# Remodelling an antibody Fv against RemB

The target was RemB, an extracellular matrix regulator from Bacillus, or possibly one domain of it.

Target sequence: MYISIGGDQVVKAKDLLAVLDCQTVKNSSSVQEFLGKWPVKPIQIGTDTCKSIVVTANHIYFSPLSSSTLIKRSKRGPLYD

Starting Fv: VH: QVQLVQSGAEVKKPGSSVKVSCKASGGIENYIKNSWVRQAPGQGLEWMGWIQPVFDDTNYAQKFQGRVIITADESSNTAYMELNSLKSEDTAVYYCAKPDYNSDGPYDWFTSLVFDIWGQGTMVTVSS VL: DIVLTQTPLSLPVSLGDQASISCRSSQSLVDSDGDNYLHWYLQKPGQSPKLLIYKASNRASGVPDRFSGSGSGTDFTLKISRVEAEDLGVYFCSQSYNGKTLTFGAGTKLELK

Predicted starting complex, target first:
């Protein structure tokens, strides 16, 4: 099952580790430090201001979609994707 | 290799403003803290502030708070530093600088304030 | 603000000499993981600064191994084992301990006697 996370970018639902709100991350030094040590370069989706950060097994994505929107998409069956 | 290319030298009068541009050949990475550093003639380096576009976030050195505005235009791959209410002591070379996350170093791509890549500098002269 | 004090401010050398530059911080720069957020730059005349050492002891890419950094907490040292002409210029330390702000030392000019 794939989840659209903005633009044409999709991720496998089983690879999804976390969806973080960008304002929460902006205000947390410890979360920023943890994410900043991730071994691969993050993937920017478009040029819009970040609303959520999507952490998967392989990549980190900066999404223009809210964390609540992505959480709703992750709970849908394939018929809604 | 990524290059930072800055706008040309400027001569300004006291009380005016200057806006220096910094274009990144590889694009602006919106998660990196893009910094501005200045150097008065014969003097040391002075950090002015950074922008982190991913959060629409800025942080300025206390000395420049209220006079400096740092912005980025991701569609044109350009960062800007605007300094207002210019004084003669603002005469300096202004640099943009950022980490290089294409290197294999143990850099924190998100939080780093270690400057691998520097622009060529922009001389701003403030004289009456 | 964290103040960095560099000594000496001027260091006259002959080519082939060993050189040693000190940077002292008003506050500890080591985190709970043991990383020291103290960095070294060289600025040659008419050029932009160039990163030499990051996190106290790590050489940046392309930096010769005659440059070494050491120290922890508040006291840091940059050493050049054999000074070459290309090493002349002004050396700056910088700190980034809190990840939000940064300061520079005043600089040490490495110059020929």

The site combined a hydrophobic surface around Val25, Pro42, Ile53 and Phe62, a helical stretch carrying Gln32, Glu33, Gly36 and Lys37, and loops with accessible backbone. Antibody residues are marked VH or VL and numbered sequentially along each chain; unmarked residues belong to RemB. Every structure and binding effect here was computed rather than measured. Each round began from the best design so far, the template.

## Round 1: VH Gly57, Leu107 and Gly110

VH received glycine in place of Asp57 and Phe110, and leucine in place of Tyr107. The aspartate had rested on Lys26 and the phenylalanine on Gln32, Gly36 and Phe62, while the tyrosine grazed Gly36. The predicted effect was much weaker binding. No reliable pose emerged, though lost aromatic packing was a plausible cause.

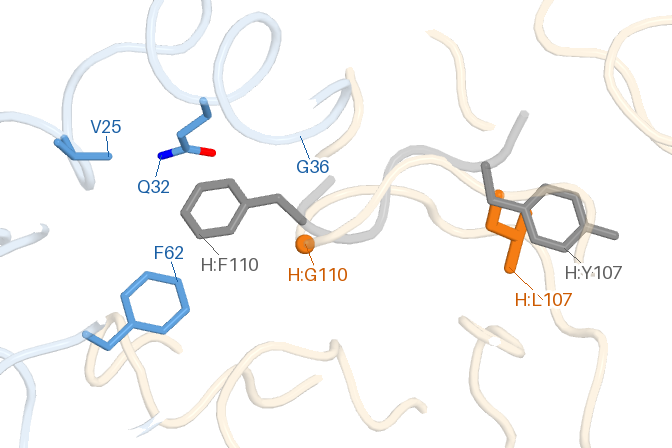
VH Gly110 and Leu107 overlaid on the template pose near Gln32, Gly36 and Phe62, with old side chains gray, new ones orange and RemB residues blue. In every panel, a dashed line is a polar contact in that particular model; the discussion ignores those that don't recur across predictions.

## Round 2: VH Phe107 and Tyr108

VH took phenylalanine in place of Tyr107 and tyrosine in place of Asp108, both beside Gly36. The variant was expected to fall far short of the template. Its placement was uncertain, but an extra ring may have crowded the helix.

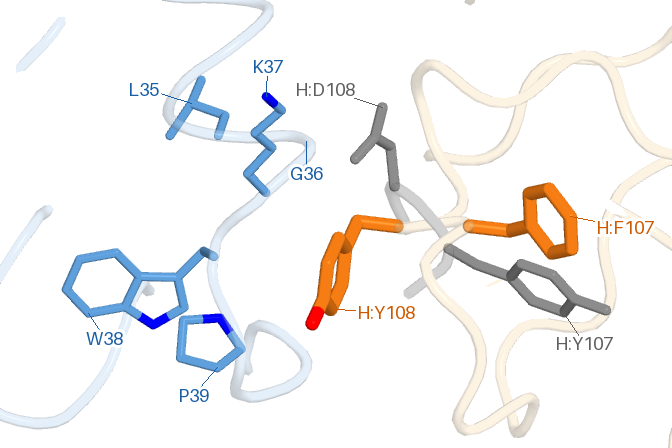
VH Phe107 and Tyr108 near Gly36, Lys37 and Pro39.

## Round 3: VH Trp31 and Asp55

Tryptophan went in place of VH Tyr31, which touched Pro42 and Phe62, and aspartate in place of VH Phe55, which lay against Cys22, Val25, Lys26 and Ile53. The modelled interaction was greatly weakened, with no dependable pose. Burying a carboxylate on that greasy patch would probably be costly.

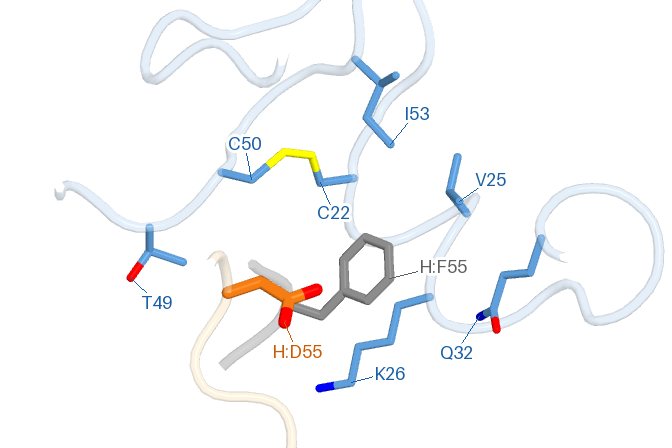
VH Asp55 overlaid on the template pose near Cys22, Val25 and Ile53.

## Round 4: VH Ser31 and Ile55

At the same two hydrophobic contacts, VH received serine in place of Tyr31 and isoleucine in place of Phe55. Predicted engagement dropped sharply. The geometry was unresolved, but smaller side chains may have left uncovered what the rings had buried.

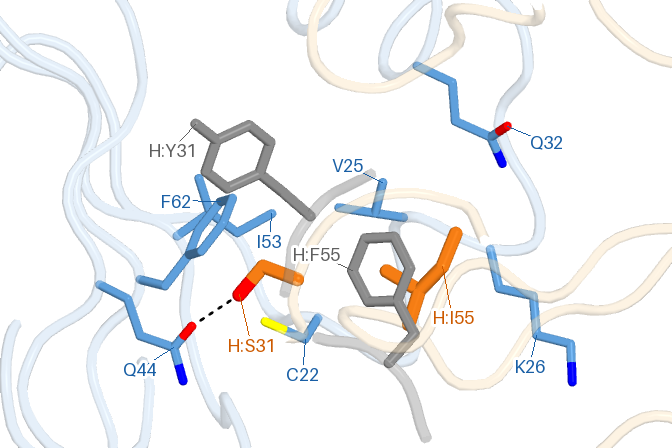
VH Ser31 and Ile55 with Val25, Ile53 and Phe62.

## Round 5: VH Asn28, Asn31 and Tyr109

Asparagine went in place of VH Ile28, which brushed Gln44, and VH Tyr31, on Pro42 and Phe62. Tyrosine went in place of VH Trp109, which contacted Pro42 and hydrogen-bonded to the backbone of Gly36 and Trp38. Binding was predicted to become much weaker. With no trustworthy pose, the loss of the indole was only one suspect.

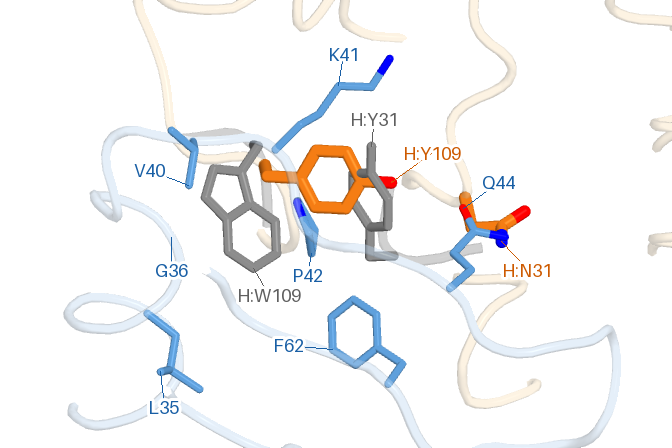
VH Asn31 and Tyr109 overlaid on the template pose near Gly36, Pro42 and Phe62.

## Round 6: VH Trp30 and VL Asn35

This round put tryptophan in place of VH Asn30, which met Gln44 through packing and a backbone hydrogen bond, and asparagine in place of VL Asp35, which had no stable contact. The variant was expected to roughly equal the template, which was retained. The tryptophan lay against Gln44 without the hydrogen bond, suggesting room for a ring.

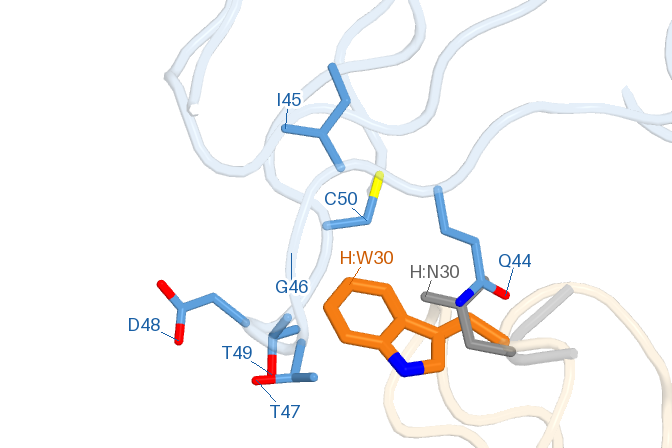
VH Trp30 near Gln44, Thr47 and Cys50.

## Round 7: VH Ser55 and Thr107

Serine went in place of VH Phe55, on the Val25 patch, and threonine in place of VH Tyr107, at the edge of Gly36. The computed interaction was much weaker and yielded no convincing pose. A small hydroxyl probably made a poor substitute for the phenyl ring.

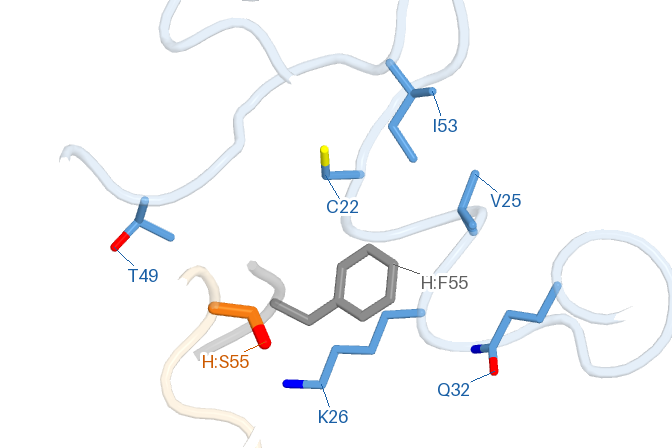
VH Ser55 overlaid on the template pose near Val25, Lys26 and Ile53.

## Round 8: VH Trp101 and Tyr110, VL Ile37

The changes were tryptophan in place of VH Tyr101, tyrosine in place of VH Phe110 and isoleucine in place of VL Tyr37. The old tyrosines had skimmed Lys41 and Glu33 respectively; the phenylalanine sat against Gln32, Gly36 and Phe62. Predicted engagement fell steeply. No clear pose explained why, though the added hydroxyl may have been hard to bury.

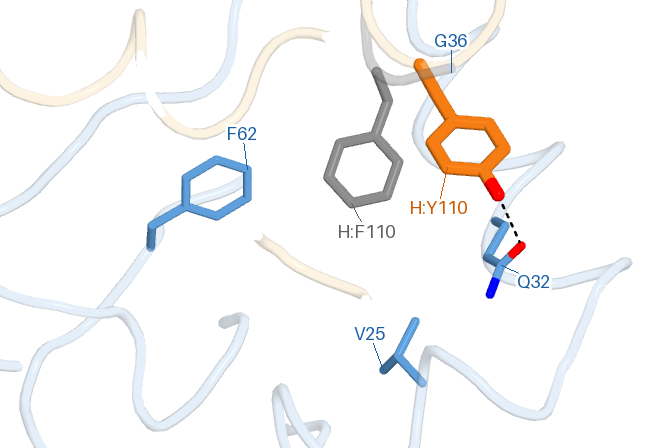
VH Tyr110 with Gln32, Gly36 and Phe62.

## Round 9: VH Leu55, Asp101 and Phe109

VH took leucine in place of Phe55, aspartate in place of Tyr101 and phenylalanine in place of Trp109. These had faced Val25, Lys41 and Gly36 respectively. Binding was predicted to weaken. The pose was uncertain, but phenylalanine cannot donate the indole's hydrogen bond, which may have contributed.

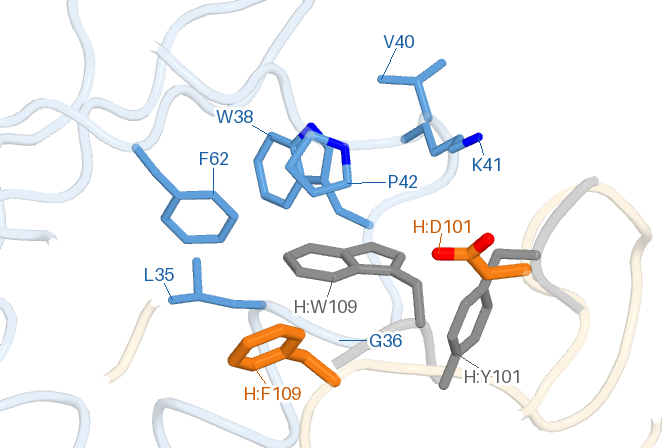
VH Asp101 and Phe109 overlaid on the template pose near Gly36, Trp38 and Lys41.

## Round 10: VH Tyr108, Ile109 and Leu110

Along the stretch covering Gly36, VH received tyrosine in place of Asp108, isoleucine in place of Trp109 and leucine in place of Phe110. The variant was expected to trail far behind the template. It could not be placed reliably; changing adjacent contacts together may have disrupted the loop's fit.

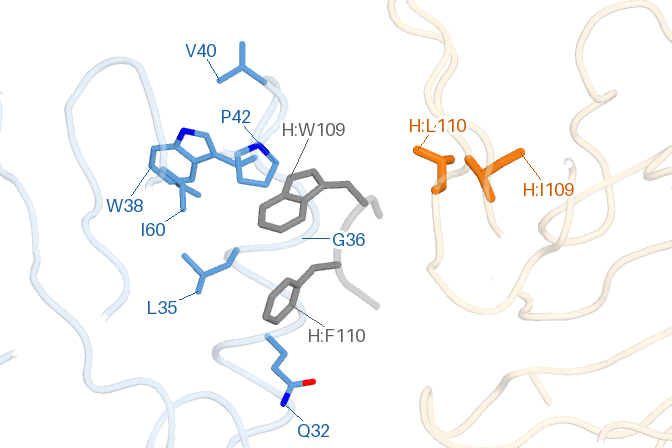
VH Ile109 and Leu110 overlaid on the template pose near Gln32, Gly36 and Pro42.

## Round 11: VH Leu110 and VL His99

Leucine went in place of VH Phe110, on Gln32, Gly36 and Phe62, and histidine in place of VL Gly99, which had no lasting contact. The modelled interaction was strengthened, and this became the template.

The leucine settled against Gln32 and Leu35, the histidine hydrogen-bonded to Glu33, and VL Asp31 and VL Asp35 gained salt bridges to Lys37. Either change could have seated VL better against the helix. The leucine also now looked an unlikely sole cause of the previous round's loss.

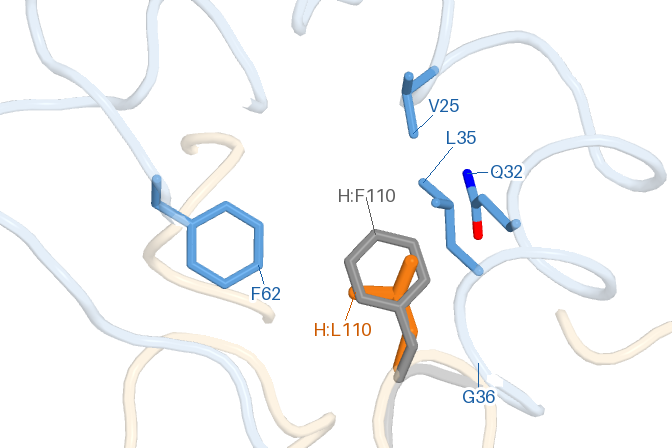
VH Leu110 with Gln32, Leu35 and Phe62.

## Round 12: VH Ser30, Thr110 and Ala111

VH took serine in place of Asn30, threonine in place of Leu110 and alanine in place of Thr111. The first had hydrogen-bonded to Gln44; the others touched Gln32, with the leucine also reaching Leu35. The computed effect was far weaker binding. No firm pose emerged, but shorter side chains may have loosened the packing.

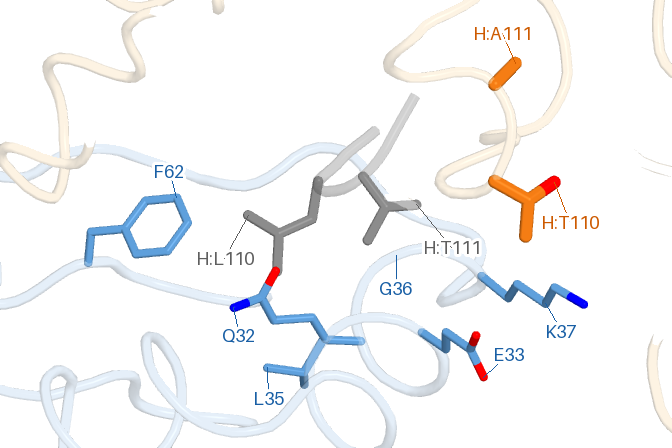
VH Thr110 and Ala111 overlaid on the template pose near Gln32, Glu33 and Leu35.

## Round 13: VH Val107 and Arg108

Valine went in place of VH Tyr107, which grazed Gly36, and arginine in place of VH Asp108, now against Lys37. The variant was expected to bind much less well than the template. Repulsion between arginine and lysine was plausible, though no reliable structure supported it.

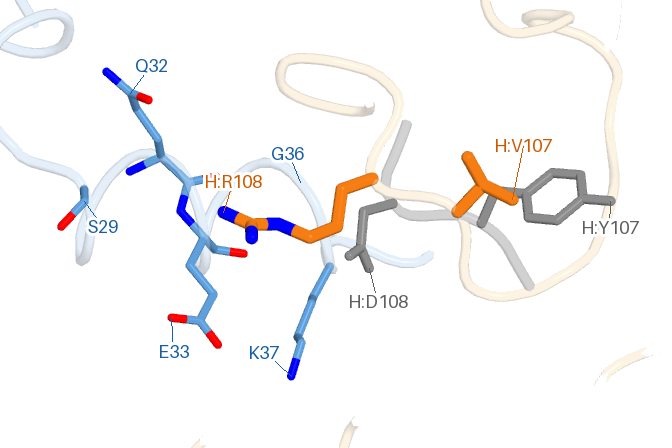
VH Val107 and Arg108 near Glu33, Gly36 and Lys37.

## Round 14: VH Tyr30 and Asn106, VL Gln31

This round put tyrosine in place of VH Asn30, bonded to Gln44; asparagine in place of VH Pro106, which lacked a regular partner; and glutamine in place of VL Asp31, salt-bridged to Lys37. The predicted interaction grew stronger, and all three changes were carried forward.

The tyrosine lay against Gln44 and Phe62 and hydrogen-bonded to the backbone of Asp48 and Cys50. The glutamine only brushed Glu33, but VH Asp108 gained a salt bridge to Lys37. VH Trp109 traded Leu35 and Phe62 for Val40. The tyrosine's reach may have helped, although it was never tested alone.

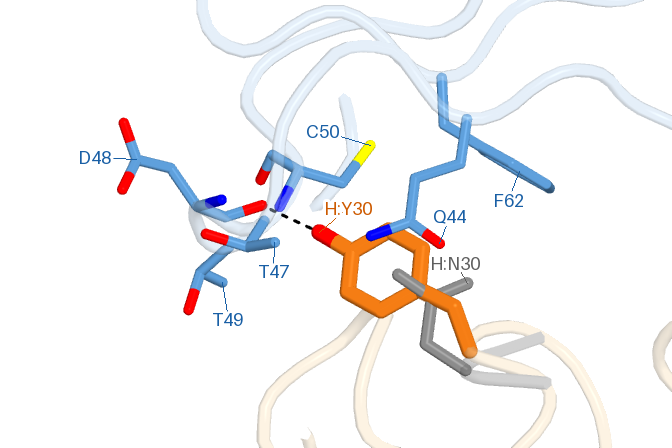
VH Tyr30 with Gln44, Asp48, Cys50 and Phe62.

## Round 15: VH Asp33 and Trp107, VL Gly32

Aspartate went in place of VH Lys33, which skimmed Gln32, and glycine in place of VL Ser32, hydrogen-bonded to Glu33. Tryptophan went in place of VH Tyr107, which by now touched Pro39 and paired backbones with Lys37. Computed engagement was greatly reduced.

The tryptophan lay on Lys41 and Pro42 instead, the aspartate made no consistent contact, and the glycine lost the Glu33 bond. VH Tyr30 also lost its bonds to Asp48 and Cys50, suggesting a wider shift of the interface.

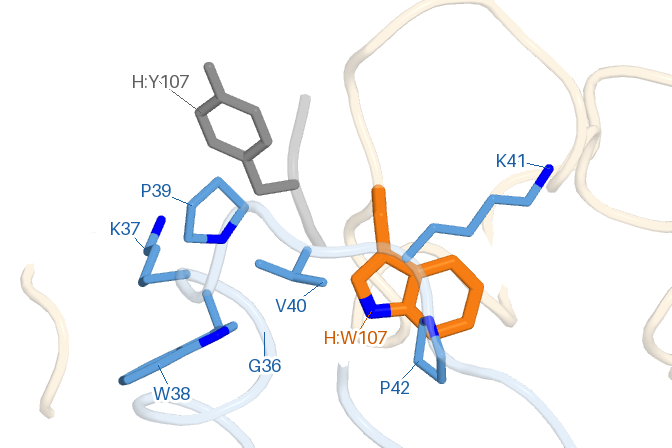
VH Trp107 near Lys37, Pro39, Lys41 and Pro42.

## Round 16: VH Phe28, Ile54 and Pro101

VH received phenylalanine in place of Ile28, isoleucine in place of Val54 and proline in place of Tyr101. The first had no persistent contact, the valine touched Phe62 and paired backbones with Cys50, and the tyrosine leaned on Lys41. Binding was predicted to strengthen, making this the template.

The phenylalanine formed a backbone hydrogen bond with Gln44, the isoleucine kept the valine's contacts, and the proline scarcely reached Lys41, which now bonded to VH Asn102. VH Tyr30 exchanged its Asp48 and Cys50 bonds for a backbone bond to Gln44. Fuller packing or a stiffer loop might have explained the gain.

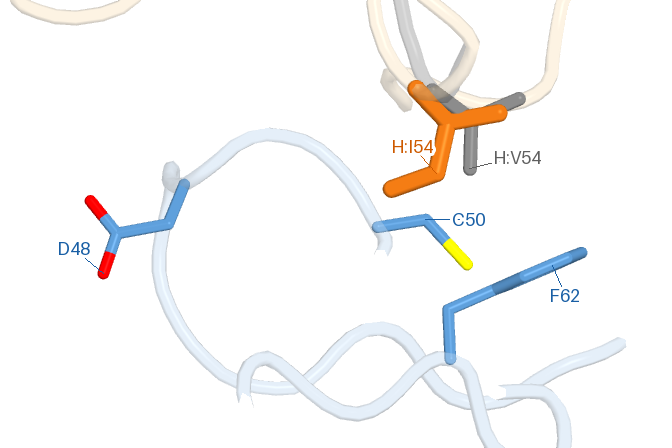
VH Ile54 with Asp48, Cys50 and Phe62.

## Round 17: VH Leu52, VL Glu33 and Leu37

Leucine went in place of VH Gln52, which grazed Gln32, and VL Tyr37, hydrogen-bonded to Lys37. Glutamate went in place of VL Asp33, salt-bridged to the same lysine. The variant was expected to fall short of the template. Neither leucine held a contact, and the glutamate touched Lys37 without bridging, so the lysine's lost polar partners were the likely cost.

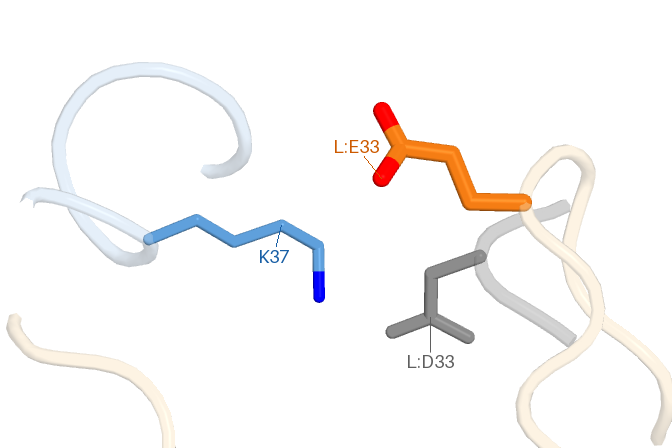
VL Glu33 beside Lys37 of RemB.

## What the predictions favored

The best design came from round 16 and was predicted to bind far better than the start, with moderate confidence in its interface. It carried Phe28, Tyr30, Ile54, Pro101, Asn106 and Leu110 in VH, and Gln31 and His99 in VL.

Final Fv: VH: QVQLVQSGAEVKKPGSSVKVSCKASGGFEYYIKNSWVRQAPGQGLEWMGWIQPIFDDTNYAQKFQGRVIITADESSNTAYMELNSLKSEDTAVYYCAKPDPNSDGNYDWLTSLVFDIWGQGTMVTVSS VL: DIVLTQTPLSLPVSLGDQASISCRSSQSLVQSDGDNYLHWYLQKPGQSPKLLIYKASNRASGVPDRFSGSGSGTDFTLKISRVEAEDLGVYFCSQSYNHKTLTFGAGTKLELK

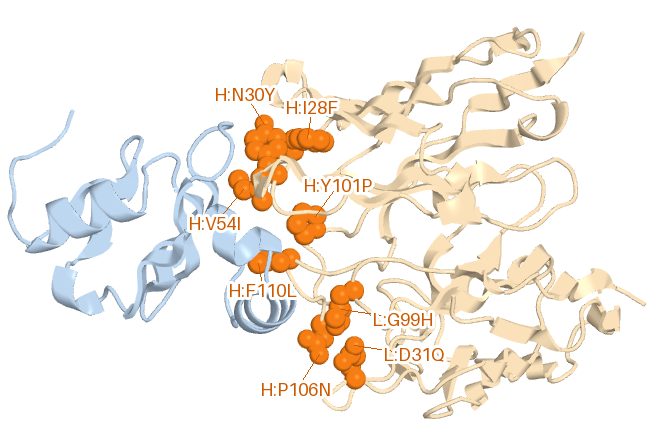
The final complex, with RemB pale blue, the Fv pale orange and changed side chains as orange spheres.

Because changes always came in groups, individual preferences remained inferences. The predictions favored an aromatic core: VH Tyr31 on Pro42 and Phe62, VH Phe55 on Val25 and Ile53, and VH Trp109 over Gly36, bonded to the Trp38 backbone. Aliphatic side chains suited VH 54 and VH 110, while rings fitted at VH 28 and VH 30, beside Gln44.

They also favored polar partners for the helix: VH Asp108, VL Asp33, VL Asp35 and VL Tyr37 around Lys37, and VL His99 against Glu33. They argued against replacing the core aromatics or VH Tyr107, putting small or polar residues at VH 110, and stripping Lys37 of partners without compensation.